# Designing an antibody Fv against a bacterial DUF2283 domain-containing protein

Target: MKVVKMFYDQEGDILEVRFAAGKEGKRTGIGLNEDVTLFCDCDYSEIQGLTILAYSKLVALPPQSLSELEEAPCEVKEKVRKLLQGERLQPFLSLENDGLRLHDVRVTQLASA

Starting Fv, with heavy (HC) and light (LC) chains each numbered sequentially: VH: QVQLKESGPGLVAPSQSLSITCTVSGFSDPSRKLNWVRQPPGKGLEWLGMIRKDGSAVYNSALKSRLSISKDNSKSQVFLKMNSLHTDDTARYYCARTRWNSMAYWGQGTTLTVSS VL: DIQMTQSPASLSASVGETVTITCRASGNIHRILAWYQQKQGKSPQLLVYYYQDQLDGVPSRFSGSGSGTQYSLKINSLQPEDFGSYYCQHYRRSSWTFGGGTKLEIK

The predicted pose of the binder on its target:
């Protein structure tokens, strides 16, 4: 349920987040778009991680498209859209009109929750 | 069901031009960014360039003066043109599409031989 | 432009051995690196993206690691189907560069 590790590579502009996993085993990577990858268990039931490239730039932009997720099988898309609305990801991102808004966690948000 | 298929002339004389077509199928958005890569016989992979969704292209700087990448979204096709061919351009030419910013989908490739 | 130096250029190993293939970048690539396998006569296939993340279906005996300028692909307990060529690739906006490749042959 909670963040285990959050790391921001300032020179590379990459945010990596890892969550506590209830399931062991190899995590599955799901590309949402060119810059955002989710990680979950093989059944798509539990968010285990998040990697965001170009992080500082994306948080300053309007919601980004889900261009890679739209190419996934329908069953996978349904499960992943459900994961995207879960509370684990709310500090980092939200869905807005089928776009992906990225939040800037370097500034405040985890401290106020 | 996603597929990338290259088609080209097979054999071309030196100093002539090459045109290779990549036909894209099975993707929900066939207009997304696409890469070109070549491999000379017995040698490694060389990135040639890419075309973005908006139609802008980026090229390998060593080959930029001879390369042109364009597309026809209505036909789901991307075109690689290379001018002033040399025998060193003999290679297998691939088109590839990204996922996770890595080339996750590759065509079978088409062989170009440059010979008089 | 980032240059990628891959070593060794060729490698002979027996089934069951553990092998390591290395890529060195001319500058910090911030873990933005992929590994590809190419069996003879076939197209390249992506194994690892973002330095350590495996595609579904890639055997667990493959593992990627590294940081900064140096990255490795390790293959534990080599199997007959693992022979072929391996390439690393740095991928960034305008700089998409392959390593020179490593040919892995059965001893």
């Amino acid at each position: 349920m909670k963040v285990v590790k959050m790391f921001y590579d300032q020179e590379g502009d990459i945010l990596e987040v890892r969550f506590a996993a209830g399931k062991e085993g190899k995590r599955t990577g799901i590309g949402l778009n060119e810059d955002v990858t989710l990680f979950c268990d093989c059944d798509y039931s539990e968010i285990q991680g998040l990697t965001i490239l170009a992080y500082s730039k994306l948080v300053a932009l309007p919601p980004q498209s889900l261009s890679e997720l739209e190419e996934a099988p329908c069953e996978v898309k349904e499960k992943v859209r459900k994961l995207l609305q879960g509370e684990r990801l709310q500090p980092f991102l939200s869905l807005e009109n089928d776009g992906l808004r990225l939040h800037d966690v370097r500034v405040t948000q985890l401290a106020s929750a | 069901q996603v597929q990338l298929k290259e088609s080209g002339p097979g054999l071309v004389a030196p100093s002539q031009s090459l045109s290779i077509t990549c036909t894209v199928s099975g993707f929900s958005d066939p207009s997304r960014k696409l890469n070109w890569v070549r491999q000379p016989p017995g040698k490694g992979l060389e990135w040639l360039g890419m075309i973005r969704k908006d139609g802008s292209a980026v090229y390998n700087s060593a080959l930029k003066s001879r390369l042109s990448i364009s597309k026809d979204n209505s036909k789901s096709q991307v075109f690689l043109k290379m001018n002033s061919l040399h025998t060193d351009d003999t290679a297998r030419y691939y088109c590839a599409r990204t996922r996770w910013n890595s080339m996750a989908y590759w065509g079978q490739g088409t062989t170009l031989t440059v010979s008089s | 432009d980032i240059q990628m130096t891959q070593s060794p250029a060729s490698l002979s190993a027996s089934v069951g051995e553990t092998v390591t293939i290395t890529c060195r970048a001319s500058g910090n690539i911030h873990r933005i690196l992929a590994w590809y396998q190419q069996k003879q006569g076939k197209s390249p296939q992506l194994l690892v993206y973002y330095y350590q993340d495996q595609l579904d279906g890639v055997p667990s005996r493959f593992s990627g690691s590294g940081s900064g300028t140096q990255y490795s692909l390790k293959i534990n307990s080599l199997q007959p189907e693992d022979f072929g060529s391996y390439y690393c690739q740095h991928y960034r906006r305008s700089s998409w560069t392959f390593g020179g490749g490593t040919k892995l042959e059965i001893k």

All structures and binding changes here are computed predictions, not measurements.

## Phenylalanine in place of HC Arg32

HC Arg32, in CDR-H1, forms salt bridges with Glu68 and Glu71 on a target helix. Phenylalanine here is predicted to make the Fv bind far worse. The model cannot place this candidate reliably, so its contacts are unknown, but a neutral ring has no charge to offer the two carboxylates.

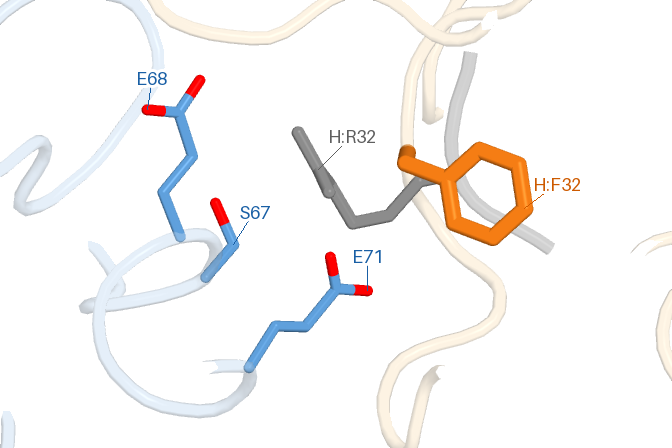
Phenylalanine (orange) in place of HC Arg32 (gray), overlaid on the earlier pose near target Ser67, Glu68 and Glu71 (blue). Throughout, dashed lines are the polar contacts of just the one model drawn; the text follows the consensus of the predictions, so the two can differ.

## Histidine in place of HC Arg32

This candidate gives the same glutamate-binding position a polar ring. Predicted binding goes down sharply, again without a trustworthy pose. Histidine is shorter than arginine and mostly uncharged at neutral pH, so it probably cannot replace those salt bridges.

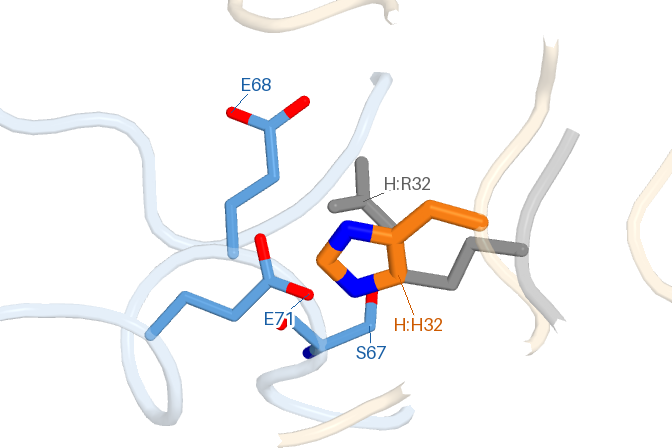
Histidine in place of HC Arg32, overlaid on the earlier pose near target Ser67, Glu68 and Glu71.

## Aspartate in place of LC Gln52

LC Gln52, in CDR-L2, only brushes target Arg18 and Arg27. The change brings a predicted loss of affinity. An acid near two arginines sounds attractive, but the pose is too uncertain to explain the result.

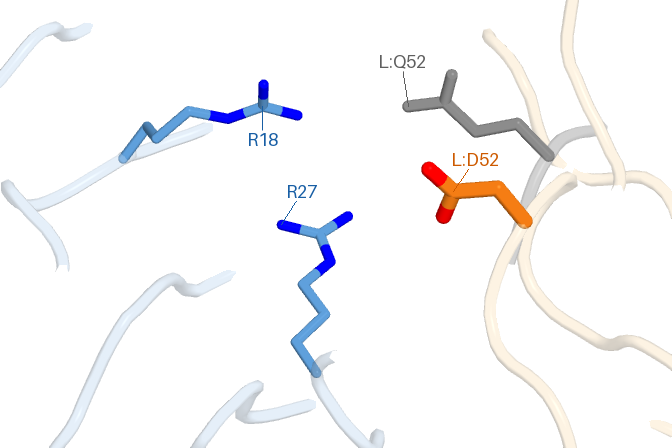
Aspartate in place of LC Gln52, with target Arg18 and Arg27.

## Lysine in place of HC Arg32, histidine in place of HC Thr98

HC Arg32 bridges both helix glutamates, while HC Thr98 in CDR-H3 grazes target Glu68. Honestly, this pair looks like a step backward in the model.

The lysine keeps the Glu68 salt bridge, rests against target Ser67 and hydrogen-bonds to its backbone, but misses Glu71. The histidine makes no lasting contact. Arginine's broader charged group may span two acids better, though either change could be responsible.

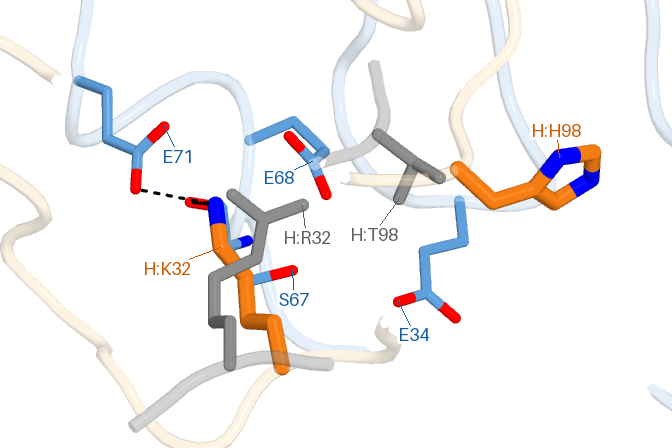
Lysine in place of HC Arg32 and histidine in place of HC Thr98, with target Glu34, Ser67, Glu68 and Glu71.

## Isoleucine in place of LC His30

LC His30, in CDR-L1, hydrogen-bonds to target Asp9 and lies against the loop at Glu11 and Gly12. Isoleucine is predicted to benefit binding, and this becomes the best design so far.

The new side chain nestles against target strand residues Phe7, Asp9 and Ile14. Covering the hydrophobic Phe7 and Ile14 is probably worth more than the lost hydrogen bond. Elsewhere, HC Lys33 gains a salt bridge to target Asp35, while LC Arg31 comes close to the like-charged target Arg18.

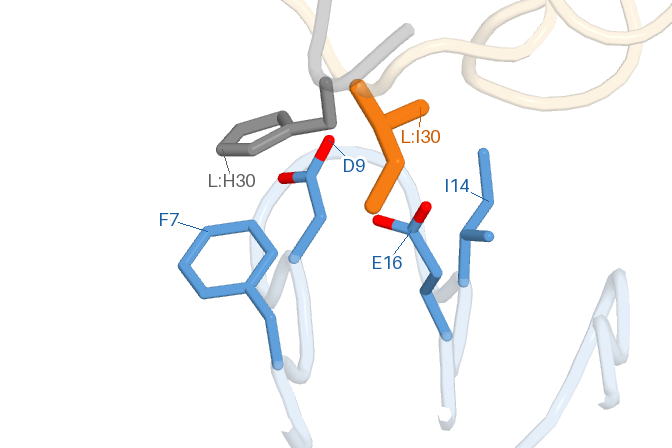
Isoleucine in place of LC His30, with the old binder overlaid on the new pose near target Phe7, Asp9, Ile14 and Glu16.

## Glycine in place of LC Arg31

Besides sitting near target Arg18, LC Arg31 forms a salt bridge with target Glu16. With glycine here, the modelled Fv plausibly binds worse. The position loses steady contact with the target, suggesting that the salt bridge outweighs the repulsion. Glycine may also loosen the loop.

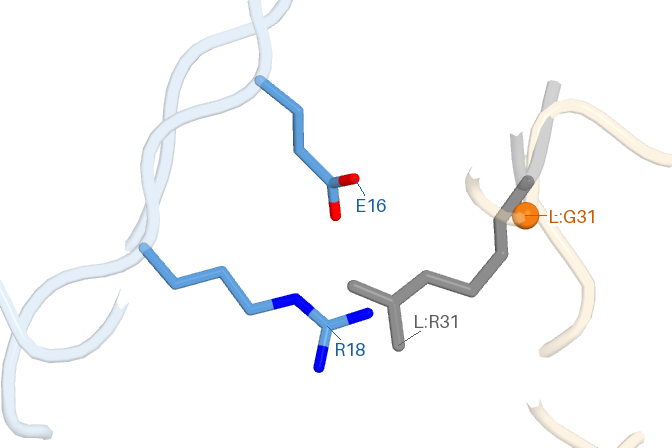
Glycine in place of LC Arg31, with target Glu16 and Arg18.

## Serine in place of HC Lys53

HC Lys53, in CDR-H2, makes only glancing contact with target Ser65. Serine is expected to make the Fv bind better, and it joins LC Ile30 in the best design so far.

The serine hydrogen-bonds to target Glu34 through both backbone and side chain. Neighboring HC Arg52 gains salt bridges to Glu34 and Asp35, and HC Lys33 adds a hydrogen bond to the Glu34 backbone. A small polar residue seems to let this acidic loop settle closer.

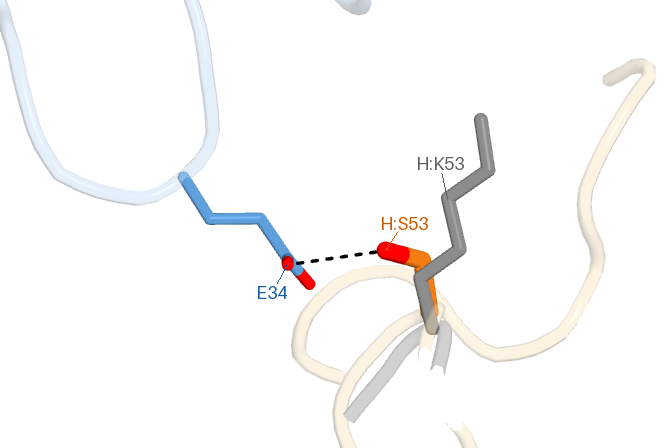
Serine in place of HC Lys53, with the old binder overlaid on the new pose near target Glu34.

## Phenylalanine in place of HC Arg32, leucine in place of LC Ile32

HC Arg32 now touches target Glu34 and Glu68 and forms a salt bridge with Glu71. LC Ile32, in CDR-L1, sits against target Ile14. Computed binding falls steeply with the two changes, and no dependable pose emerges. The phenylalanine is the likelier cause, given its earlier result alone, but the leucine's effect is unknown.

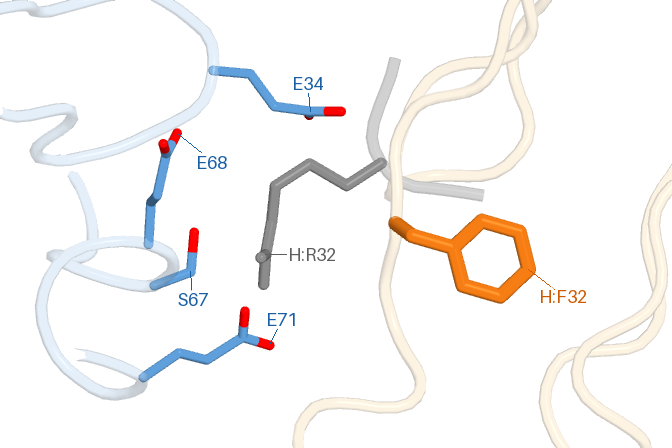
Phenylalanine in place of HC Arg32, overlaid on the earlier pose near target Glu34, Ser67, Glu68 and Glu71.

## Leucine in place of HC Arg32

Here an aliphatic side chain replaces the arginine that pairs with target Glu71. The result is a predicted affinity loss.

Leucine finds no stable partner, and HC Lys33 loses its backbone-mediated hydrogen bonds to target Glu34. HC Arg99 picks up a salt bridge to target Glu68, apparently too little to compensate. Hydrophobic bulk seems a poor match for this acidic patch.

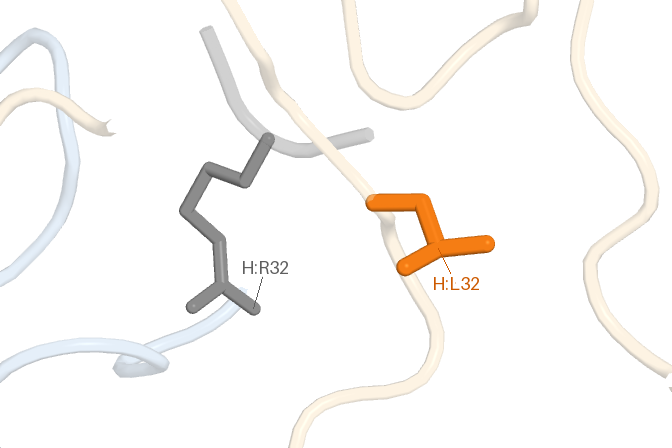
Leucine in place of HC Arg32, with the old binder overlaid on the new pose and no target residue close enough to draw.

## Glutamine in place of HC Arg99, valine in place of LC Asp53

HC Arg99, in CDR-H3, skims target Glu68, and LC Asp53, in CDR-L2, forms a salt bridge with target Arg27. Together, the changes look like a setback for predicted binding.

Glutamine stays at the fringe of Glu68, while valine trades the salt bridge for packing against Arg27 and target Phe39. Each change removes a charge that complements the nearby target surface, and this candidate cannot separate their effects.

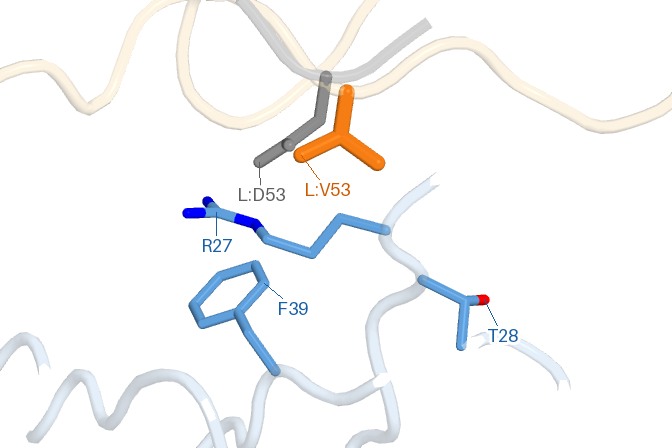
Valine in place of LC Asp53, with target Arg27, Thr28 and Phe39.

## Asparagine in place of LC Tyr50, isoleucine in place of LC Asp56

Both positions are in CDR-L2. LC Tyr50 lies against target Phe39 and Thr51, and LC Asp56 hardly reaches target Lys26. This pair is predicted to be detrimental to binding.

Isoleucine does settle against Lys26, but asparagine only grazes target Arg18, Arg27 and Phe39. Losing the ring that covers the strands is a plausible cause, although neither change is tested alone.

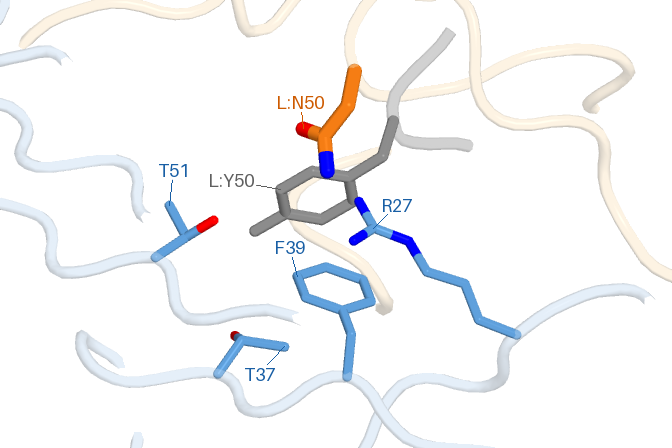
Asparagine in place of LC Tyr50, with target Arg27, Thr37, Phe39 and Thr51.

## Tyrosine in place of LC Arg92

LC Arg92, in CDR-L3, forms salt bridges with target Asp9 and Glu11 and rests on Glu11 and Gly12. With tyrosine, the Fv is expected to bind about the same, so the change is not kept. Tyrosine preserves the packing and hydrogen-bonds to Glu11, which may offset the lost charge.

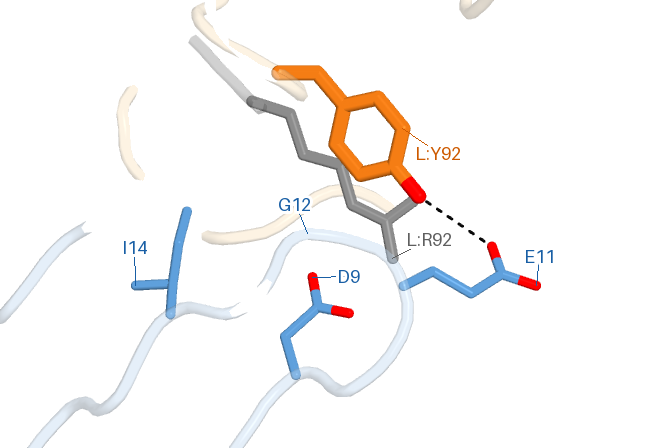
Tyrosine in place of LC Arg92, with target Asp9, Glu11, Gly12 and Ile14.

## Valine in place of LC Asp53, tyrosine in place of LC Arg92

This candidate replaces LC Asp53, paired with target Arg27, and LC Arg92, paired with target Asp9 and Glu11. The model has it binding better, and both changes enter the best design so far.

Valine contacts target Arg27, Thr28 and Phe39. Tyrosine covers Asp9, Glu11 and Gly12, hydrogen-bonding to Asp9 and the Gly12 backbone. HC Asn101 gains hydrogen bonds to target Thr37 and Thr51, although HC Arg52 loses its salt bridges.

Since tyrosine alone is neutral, valine appears to contribute, by itself or through the pairing, perhaps by improving the fit against the strands. That casts suspicion on HC Gln99 in the earlier valine candidate.

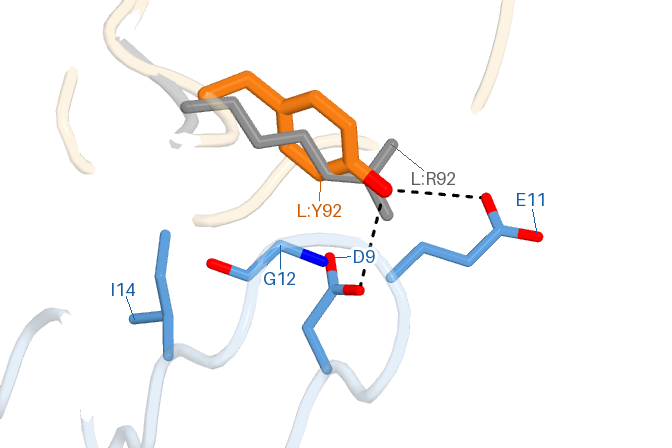
Tyrosine in place of LC Arg92, with target Asp9, Glu11, Gly12 and Ile14.

## Phenylalanine in place of HC Arg32

In the updated design, HC Arg32 leans on target Ser67 and Glu68 and forms salt bridges with Glu68 and Glu71. Predicted binding goes down with phenylalanine, though less steeply than before. The ring merely brushes target Glu34, so the lost salt bridges remain the likely explanation.

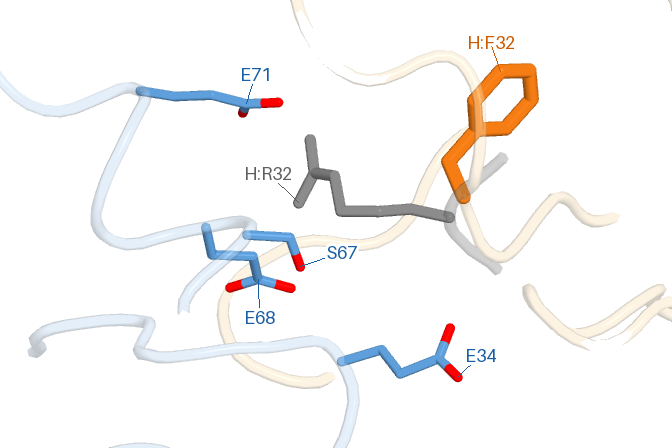
Phenylalanine in place of HC Arg32, with target Glu34, Ser67, Glu68 and Glu71.

## Threonine in place of LC Arg93

LC Arg93, in CDR-L3, touches target Glu11 and Gly12 and hydrogen-bonds to the Glu11 backbone. Threonine gives roughly equal predicted affinity and is not carried forward.

It hydrogen-bonds to the backbones of target Gly12, Asp13 and Ala54, and HC Arg52 regains its salt bridges. Meanwhile, LC Tyr92 loses its Glu11 packing and Gly12 hydrogen bond, so gains and losses may cancel.

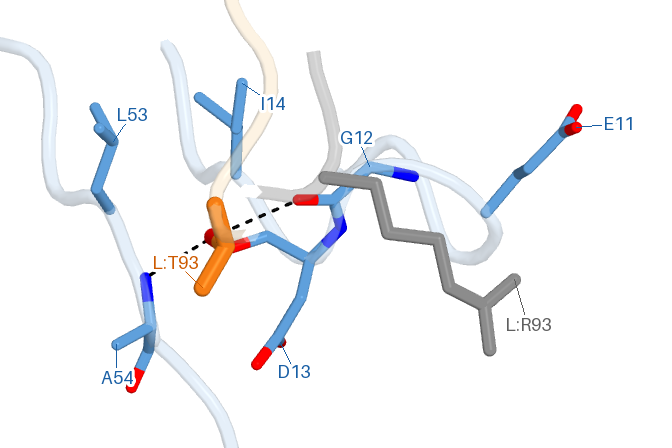
Threonine in place of LC Arg93, with target Glu11, Gly12, Asp13, Ile14, Leu53 and Ala54.

## What this target wants

The best design overall carries HC Ser53 with LC Ile30, Val53 and Tyr92. It is predicted to bind far better than the starting Fv, with a confidently modelled interface.

Final sequence: VH: QVQLKESGPGLVAPSQSLSITCTVSGFSDPSRKLNWVRQPPGKGLEWLGMIRSDGSAVYNSALKSRLSISKDNSKSQVFLKMNSLHTDDTARYYCARTRWNSMAYWGQGTTLTVSS VL: DIQMTQSPASLSASVGETVTITCRASGNIIRILAWYQQKQGKSPQLLVYYYQVQLDGVPSRFSGSGSGTQYSLKINSLQPEDFGSYYCQHYYRSSWTFGGGTKLEIK

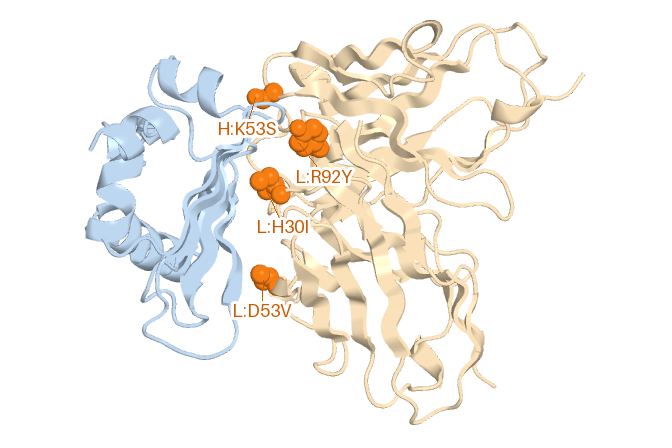
The final complex, with the target pale blue, the binder pale orange and the changed side chains as orange spheres.

On the heavy chain, the predictions favor arginine at HC 32 for target Glu68 and Glu71, and a small hydrogen-bonding residue at HC 53 for target Glu34. HC Lys33, Trp100 and Asn101 also contact the target, but alternatives are untested.

On the light chain, they favor a branched hydrophobic residue at LC 30 for target Phe7 and Ile14, arginine at LC 31 for Glu16, and probably an aromatic ring at LC 50 over Phe39 and Thr51. Valine at LC 53 is favored together with tyrosine at LC 92, while LC 93 accepts arginine or threonine.

They argue most strongly against replacing HC Arg32, especially with a ring. Glycine at LC 31 and aspartate at LC 52 are also disfavored, as, more tentatively, is glutamine at HC 99.